The nanobody covers a patch of helices and loops, mixing aromatic, aliphatic and basic side chains, on a glycosyltransferase family 2 protein from Bacteroides thetaiotaomicron. All structures and outcomes here are model predictions, unverified by measurement.

Target: MRYVLPKFTFSLCVYFKKSLDSILYQTLLPAEVVLVKDGILTDDLNCIVKEYSQKYPILKVISLPVNQGLGKALNEGLKHCSYDLVARMDTDDIAKPDRFEKQIRVFQEHPELDVVGAWIDEFEETTSNIISTRKLPEVHDDICQFAKKRNPENHPVIMFRKQAVLAAGGYQHFPLFEDYYLWIRMLQNGAKFYNIQESLLYFR

Starting nanobody: QVQLVESGGGLVQPGGRLRLSCAASGFTSDFLFMQWYRQSPGTERELVAAIIIYFEKTDYGDSVKGRFTISRDNAKTTVYLEMNSLKPEDTATYYCSAVSDLREYWGRGTQVTVSS

Predicted structure:
């Protein structure tokens, strides 16, 4: 059981619709979608949010009065997550259709895992124009070695156990590295990591 | 034995300055992050400044930008926090923190008091 914790940035309406549709049209549907509005949105974006909220009861909208930065927006979204498995995505990215099914299957087959990531395809203009793939090591021990020097996870494609994140203190204010610092603290707590060795997300 | 030891705290008047030092000893691996945090009684611990070693980048909490500067020595065993234009709201216990070999380490703290 899982849902998406997207962050609102001031993105174009076309990109936002495609992004939101990609998580609503998964082969394994999320039980809950928490959308955090981090500050004031355009009228066009607010209209899209209203339309989707009326159409999709699983969509929960959380409004923050000012833009408070990524770490605080993520923590506020986590407070409103009702289920232990949480998937995260930015509002201008596109999840591949079987992302949640594949990540959930890994958790079901390996219940000792706390974090399941994957690769991402970076694209330009359309998802048919892939300019690179950001690949990461697969298994926990290789992830630990990689983490000593570099961020071992693609944050836009992460799925994790909420309680493992909260036990590490959640996201903390650490601009540009909120996720990397969280992974370090989780690894120190004995959390177990895995990366699926294929791209599950188109990263804009 | 692995240690982070802060020094340089004290009492200073508003508008004054202080320089905090954090001496690191007993570490066998390079640092990934080195940081200063602060905490006043009844509040949460707050990031003041950070050095991300691998990227050679610094970052600051919003309340101290332009007033505080984090740096480290050429031997890379000591981190400094230069605090200028001090305000009463800067009064706190200041903690040094570092990440090395996937572990987070903390010093015991040093008190800074800004008061007339």

Numbering is sequential along each chain, not by an antibody scheme, so residues from Cys144 upward are always the target's. Initially, CDR1, CDR2 and the framework meet the target's His173 to Ile184 stretch, while CDR3 reaches helical residues including Lys148, Tyr181, Leu187 and Gln188. Each trial mutates the template, the best design so far.

Trial 1. Introduce leucine 32 to isoleucine in CDR1 and what you get is no real shift in predicted binding. Leu32 lies against the target's Tyr180 and Ile184, while isoleucine keeps Tyr180 and trades Ile184 for Lys148. One nonpolar contact seems to compensate for another, and the template keeps leucine.

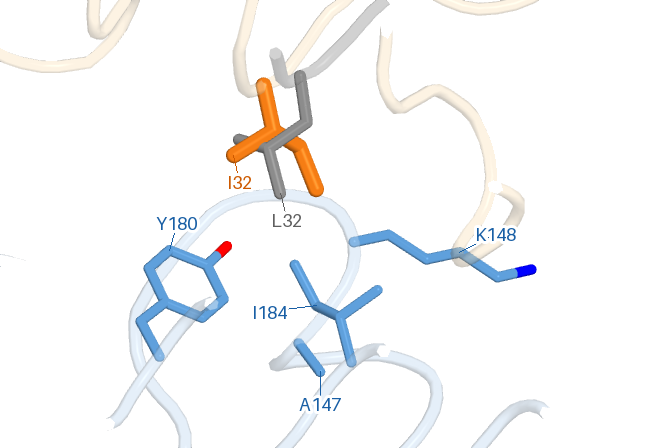
Leucine 32 to isoleucine near Lys148, Tyr180 and Ile184, with the old side chain gray, the new one orange and target residues blue. The close-ups each come from a single predicted structure, whose polar contacts are dashed; only those that persist from model to model count as bonds in the text.

Trial 2. After valine 99 to leucine in CDR3, the binder is predicted to hold the target more loosely than the template does. Val99 rests against the target's Ile184. The mutant cannot be placed reliably, so crowding by the longer side chain is only a guess. Valine stays.

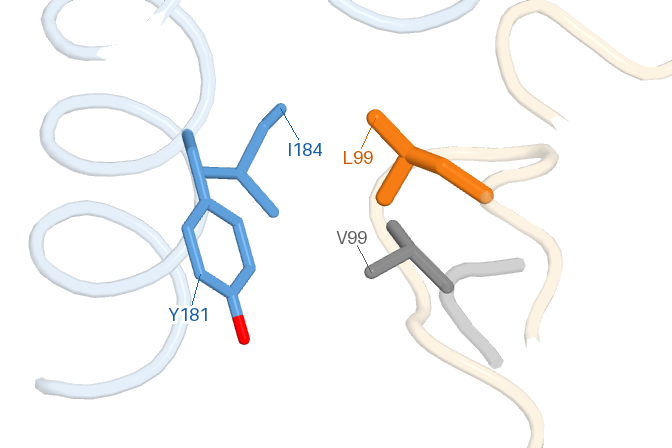
Valine 99 to leucine beside the target's Tyr181 and Ile184.

Trial 3. Within the binder, phenylalanine 33 to methionine in CDR1 plus glutamate 104 to glutamine in CDR3 decreases predicted affinity. Phe33 sits among the target's Phe174, Tyr180 and Tyr181. Glu104 hydrogen-bonds to Tyr181 and, through a backbone contact, to Gln188. Losing either the ring or the charge could matter, but the mutant's position is uncertain and the effects cannot be separated. Neither mutation is kept.

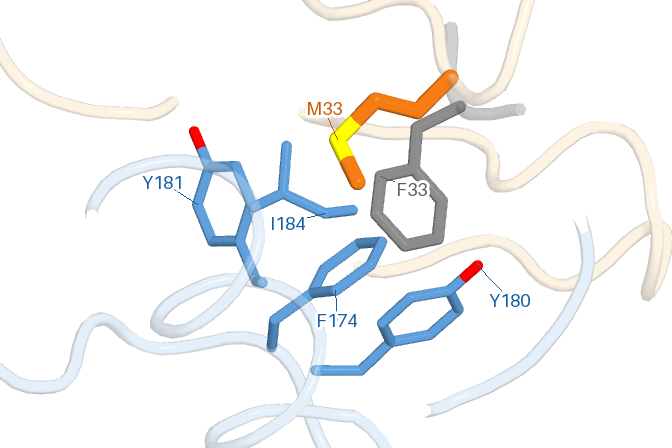
Phenylalanine 33 to methionine among the target's Phe174, Tyr180, Tyr181 and Ile184.

Trial 4. Introduce leucine 102 to phenylalanine in CDR3 and predicted binding declines. Leu102 nestles among the target's Cys144, Ala147, Lys148 and Leu187. A rigid ring may be too bulky there, though the model offers no dependable complex to check. The template is unchanged.

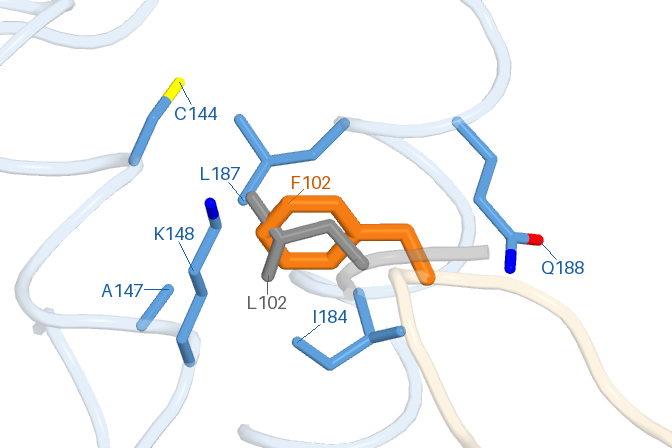
Leucine 102 to phenylalanine near the target's Cys144, Ala147, Lys148 and Leu187.

Trial 5. After glutamate 104 to aspartate, the modelled hold is looser than the template's. Aspartate keeps the charge but is one carbon shorter, so it may fail to reach the target's Tyr181. This is an inference, as the binding geometry is again unresolved. Glutamate stays.

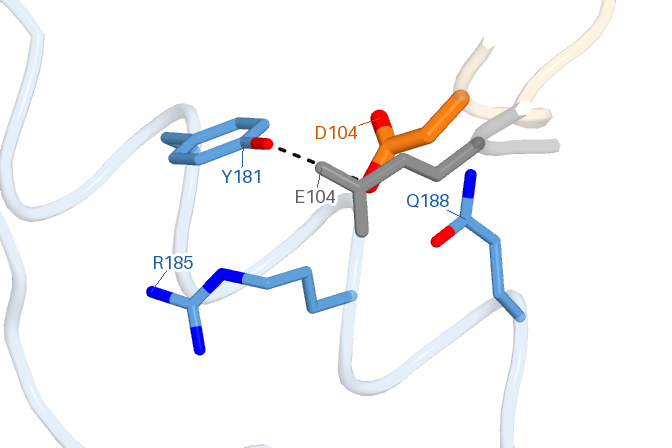
Glutamate 104 to aspartate near the target's Tyr181, Arg185 and Gln188.

Trial 6. In CDR2, tyrosine 54 to serine increases the binder's predicted affinity. Both side chains only graze the target's Lys149, so the contacts do not explain the gain. Ser54 enters the template.

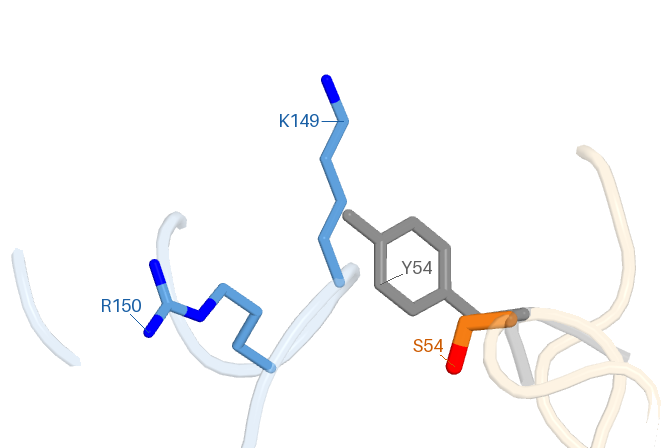
Tyrosine 54 to serine beside the target's Lys149 and Arg150.

Trial 7. Introduce aspartate 101 to leucine in CDR3 and the result is an improvement in predicted binding. Asp101 forms a salt bridge with the target's Lys148, whereas leucine lies against both Lys148 and Leu187. Lysine has a long hydrocarbon stem, and covering it may be worth more than pairing with its charge in competition with water.

The rest of the binder shifts too. Leu32 trades Tyr180 for Lys148, Phe33 trades Phe174 for Ile184, and Ala50 replaces Phe55 against Phe177. Leu101 is carried forward.

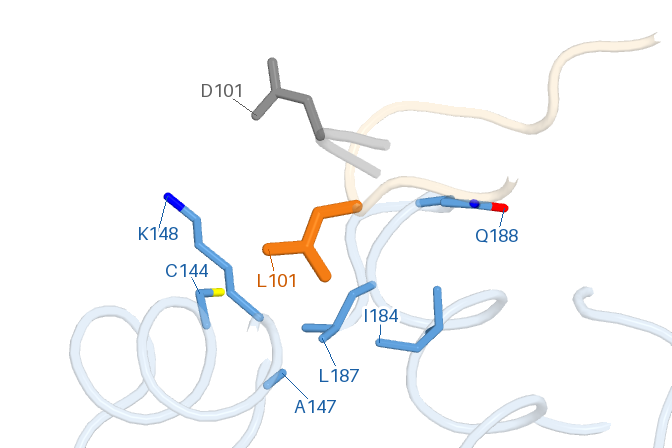
Aspartate 101 to leucine near the target's Lys148, Ile184 and Leu187, with the old binder overlaid on the new pose.

Trial 8. After glutamine 35 to phenylalanine in CDR1 and leucine 102 to valine in CDR3, the binder is expected to hold on more tightly than the template does. Gln35 only brushes the target's Tyr181, while the new ring settles against it, and framework Leu47 gains contact with His173. Position 102 by now only skims Gln188, with either side chain. The aromatic pairing is a plausible benefit, but this trial cannot divide the credit. Both mutations join the template.

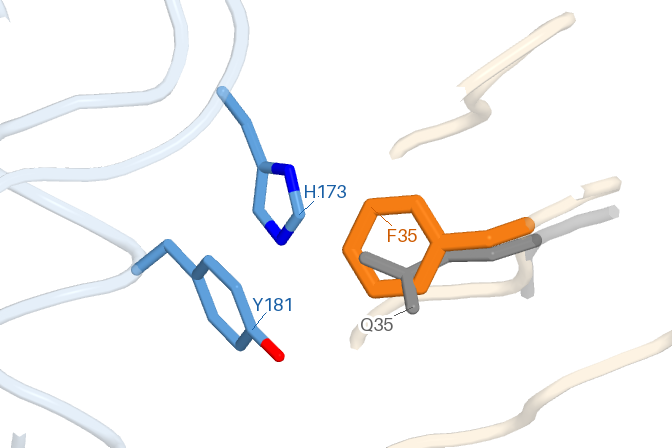
Glutamine 35 to phenylalanine beside the target's His173 and Tyr181.

Trial 9. Within this template, valine 99 to leucine sharply decreases predicted affinity. Val99 now contacts the target's Tyr181, and leucine reaches Ile184 and Gln188 as well. However, Glu104 loses its hydrogen bond to Tyr181, Leu47 leaves His173, and Lys57 leaves Leu176. The extra bulk seems to displace the binder, which would also fit trial 2. Valine stays.

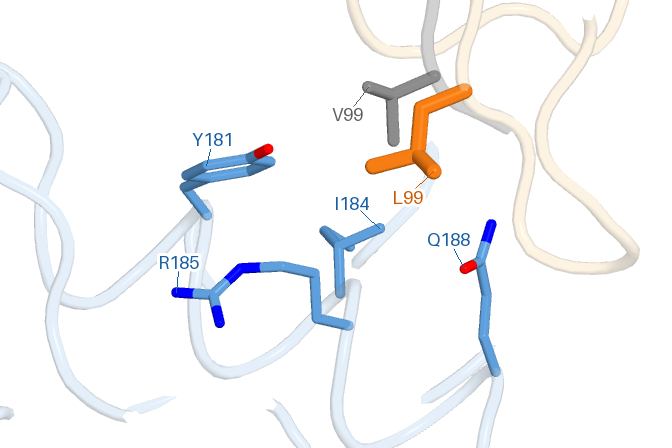
Valine 99 to leucine among the target's Tyr181, Ile184, Arg185 and Gln188.

Trial 10. Introduce leucine 101 to glutamate and what you get is a steep decline in predicted binding. Leu101 now spans the target's Lys148, Ile184 and Leu187. Glutamate forms a salt bridge with Lys148 but gives up the other two, while the binder's Ile52 loses Tyr180 and Lys57 loses Leu176. As with aspartate, a charge pair appears a poor substitute for hydrophobic cover. Leucine is retained.

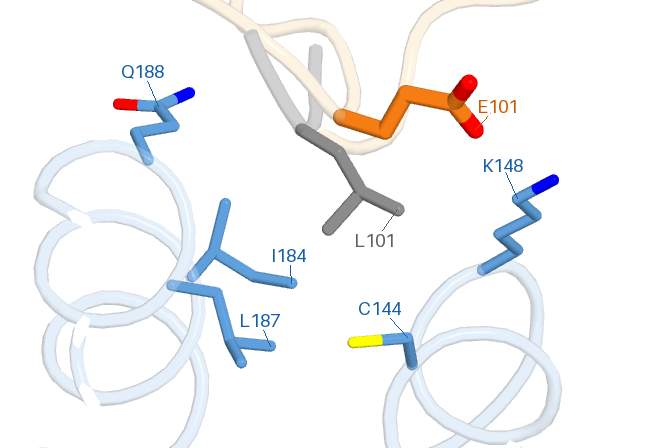
Leucine 101 to glutamate near the target's Lys148, Ile184 and Leu187.

Trial 11. After leucine 32 to valine and phenylalanine 33 to threonine, the predicted hold is far looser than the template's. Leu32 covers the target's Lys148 and Ile184, and Phe33 covers Tyr180, Tyr181 and Ile184. Shrinking both probably strips out nonpolar contact, but no trustworthy arrangement emerges and neither mutation can be blamed alone. Both are dropped.

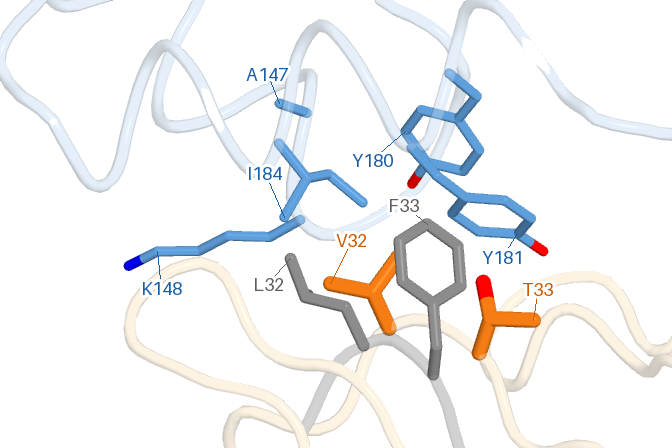
Leucine 32 to valine and phenylalanine 33 to threonine near the target's Lys148, Tyr180, Tyr181 and Ile184.

Trial 12. In CDR2, lysine 57 to glutamate leaves predicted affinity about the same. Lysine leans on the target's Leu176, glutamate hardly reaches it, and Ile52 loses Tyr180. Tolerance of a charge reversal suggests that this position contributes little. The template keeps lysine.

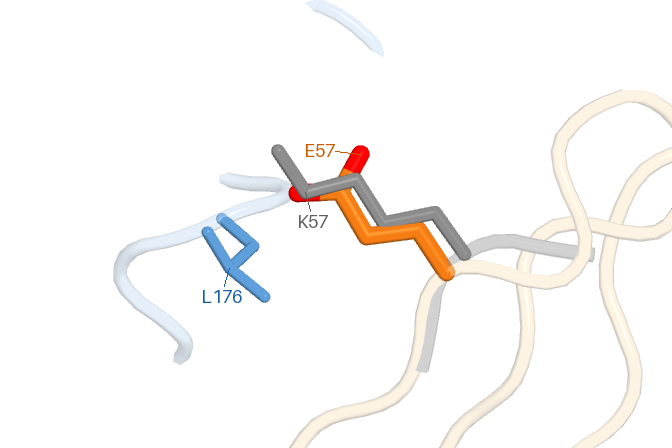
Lysine 57 to glutamate beside the target's Leu176.

Trial 13. Introduce phenylalanine 35 to histidine with serine 100 to glutamine, in CDR3, and predicted binding falls steeply. Histidine still meets the target's Tyr181, and position 100 keeps its backbone hydrogen bond with Gln188. Elsewhere, Phe33 gains Phe177 and Leu101 trades Ile184 for Cys144, while Leu47 and Ser54 lose His173 and Lys149. The more polar ring or the longer glutamine could be responsible. Neither is kept.

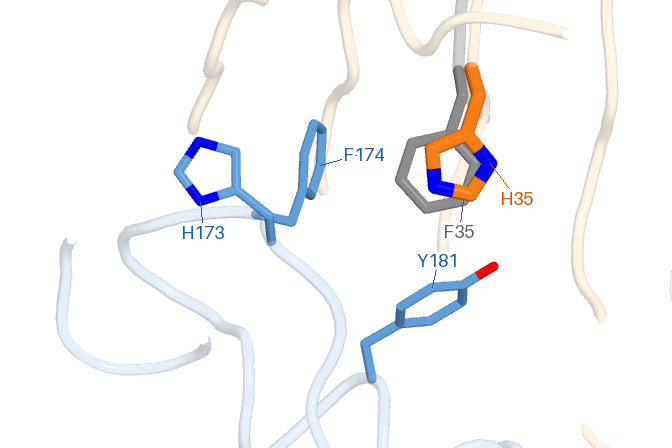
Phenylalanine 35 to histidine near the target's His173, Phe174 and Tyr181.

Trial 14. After valine 102 to leucine, the binder is predicted to hold on far more loosely than the template does. Valine has only slight contact with the target's Gln188. Leucine gains Cys144, Ala147, Lys148 and a backbone hydrogen bond with Gln188, but neighboring Leu101 loses Ile184. The two leucines may compete for one patch. This reversal isolates half of trial 8 and shows that valine matters in the present template, where it stays.

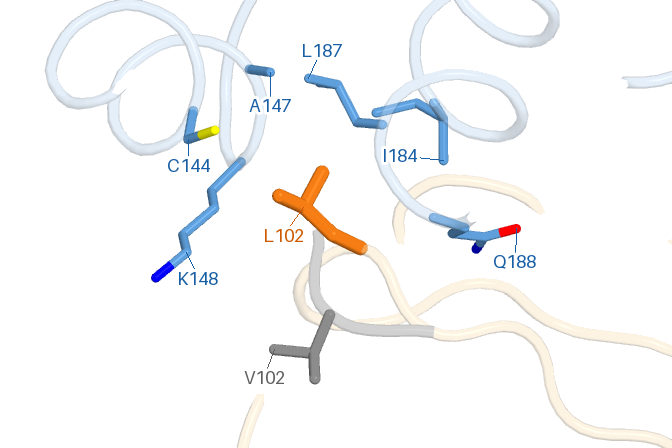
Valine 102 to leucine near the target's Cys144, Ala147, Lys148 and Gln188, with the old binder overlaid on the new pose.

Trial 15. Within the binder, leucine 101 to serine greatly decreases predicted affinity. Where leucine covers the target's Lys148, Ile184 and Leu187, serine merely brushes Lys148, Ile184 and Gln188. Leu47, Ile52 and Lys57 also lose contacts. Simply avoiding a charge is apparently not enough, and the site seems to need nonpolar bulk. Leucine stays.

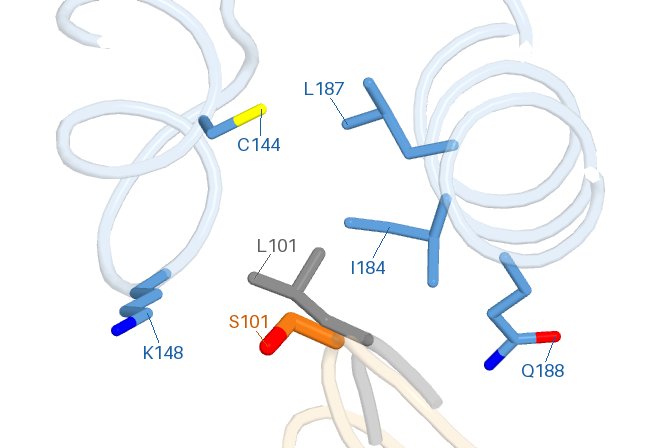
Leucine 101 to serine near the target's Lys148, Ile184, Leu187 and Gln188.

Trial 16. Introduce aspartate 59 to threonine in CDR2 and predicted binding improves. Asp59 touches the target's Phe177, whereas threonine fits against Phe174 and Pro175 and hydrogen-bonds to the Pro175 backbone. Its methyl and hydroxyl probably suit this nonpolar loop better than a carboxylate does. Phe55 regains Phe177, while Lys57 loses Leu176 and Val99 loses Tyr181. Thr59 is kept.

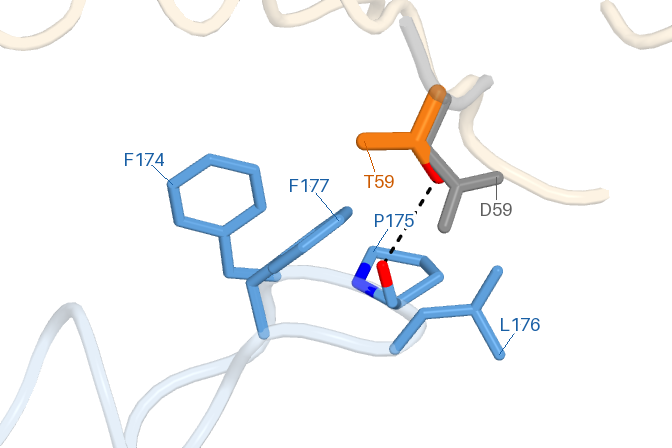
Aspartate 59 to threonine beside the target's Phe174, Pro175, Leu176 and Phe177.

The best design overall is this last template, which carries Phe35, Ser54, Thr59, Leu101 and Val102. It is predicted to bind far better than the starting nanobody, and its interface is modelled with confidence.

Final nanobody: QVQLVESGGGLVQPGGRLRLSCAASGFTSDFLFMFWYRQSPGTERELVAAIIISFEKTTYGDSVKGRFTISRDNAKTTVYLEMNSLKPEDTATYYCSAVSLVREYWGRGTQVTVSS

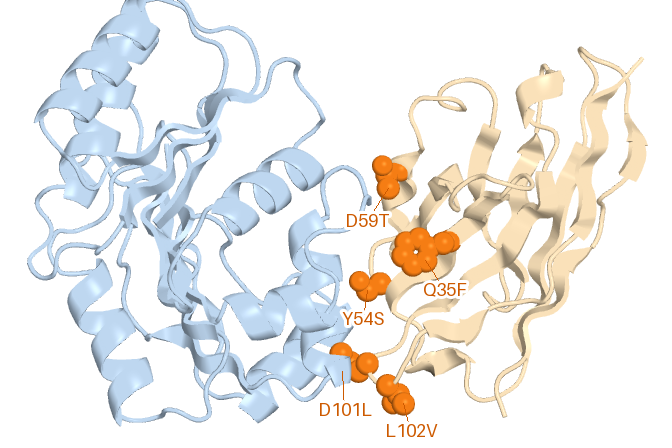
The final complex, with the target pale blue, the binder pale orange and side chains that differ from the start as orange spheres.

For this target, the predictions favor close hydrophobic cover supported by well-placed hydrogen bonds. On the helices, they favor leucine at binder position 101, spanning Lys148, Ile184 and Leu187, with an aliphatic residue at 32 alongside. Phe33 and Phe35 meet the target's aromatic cluster around Phe174 and Tyr181, although their individual contributions are not isolated.

Along the target's loop, the binder's Leu47, Ala50, Ile52 and Phe55 supply nonpolar contact, and threonine is preferred to aspartate at 59. Glutamate at 104 reaches Tyr181, positions 100 and 103 make backbone hydrogen bonds with Gln188, and the small Ser54 ends up hydrogen-bonded to the Lys149 backbone.

The predictions argue against acidic or small polar residues at 101, a shorter acid at 104, and shrinking 32 and 33 together. They also favor compact valines at 99 and 102, where larger side chains can add local contacts while weakening the modelled interface as a whole.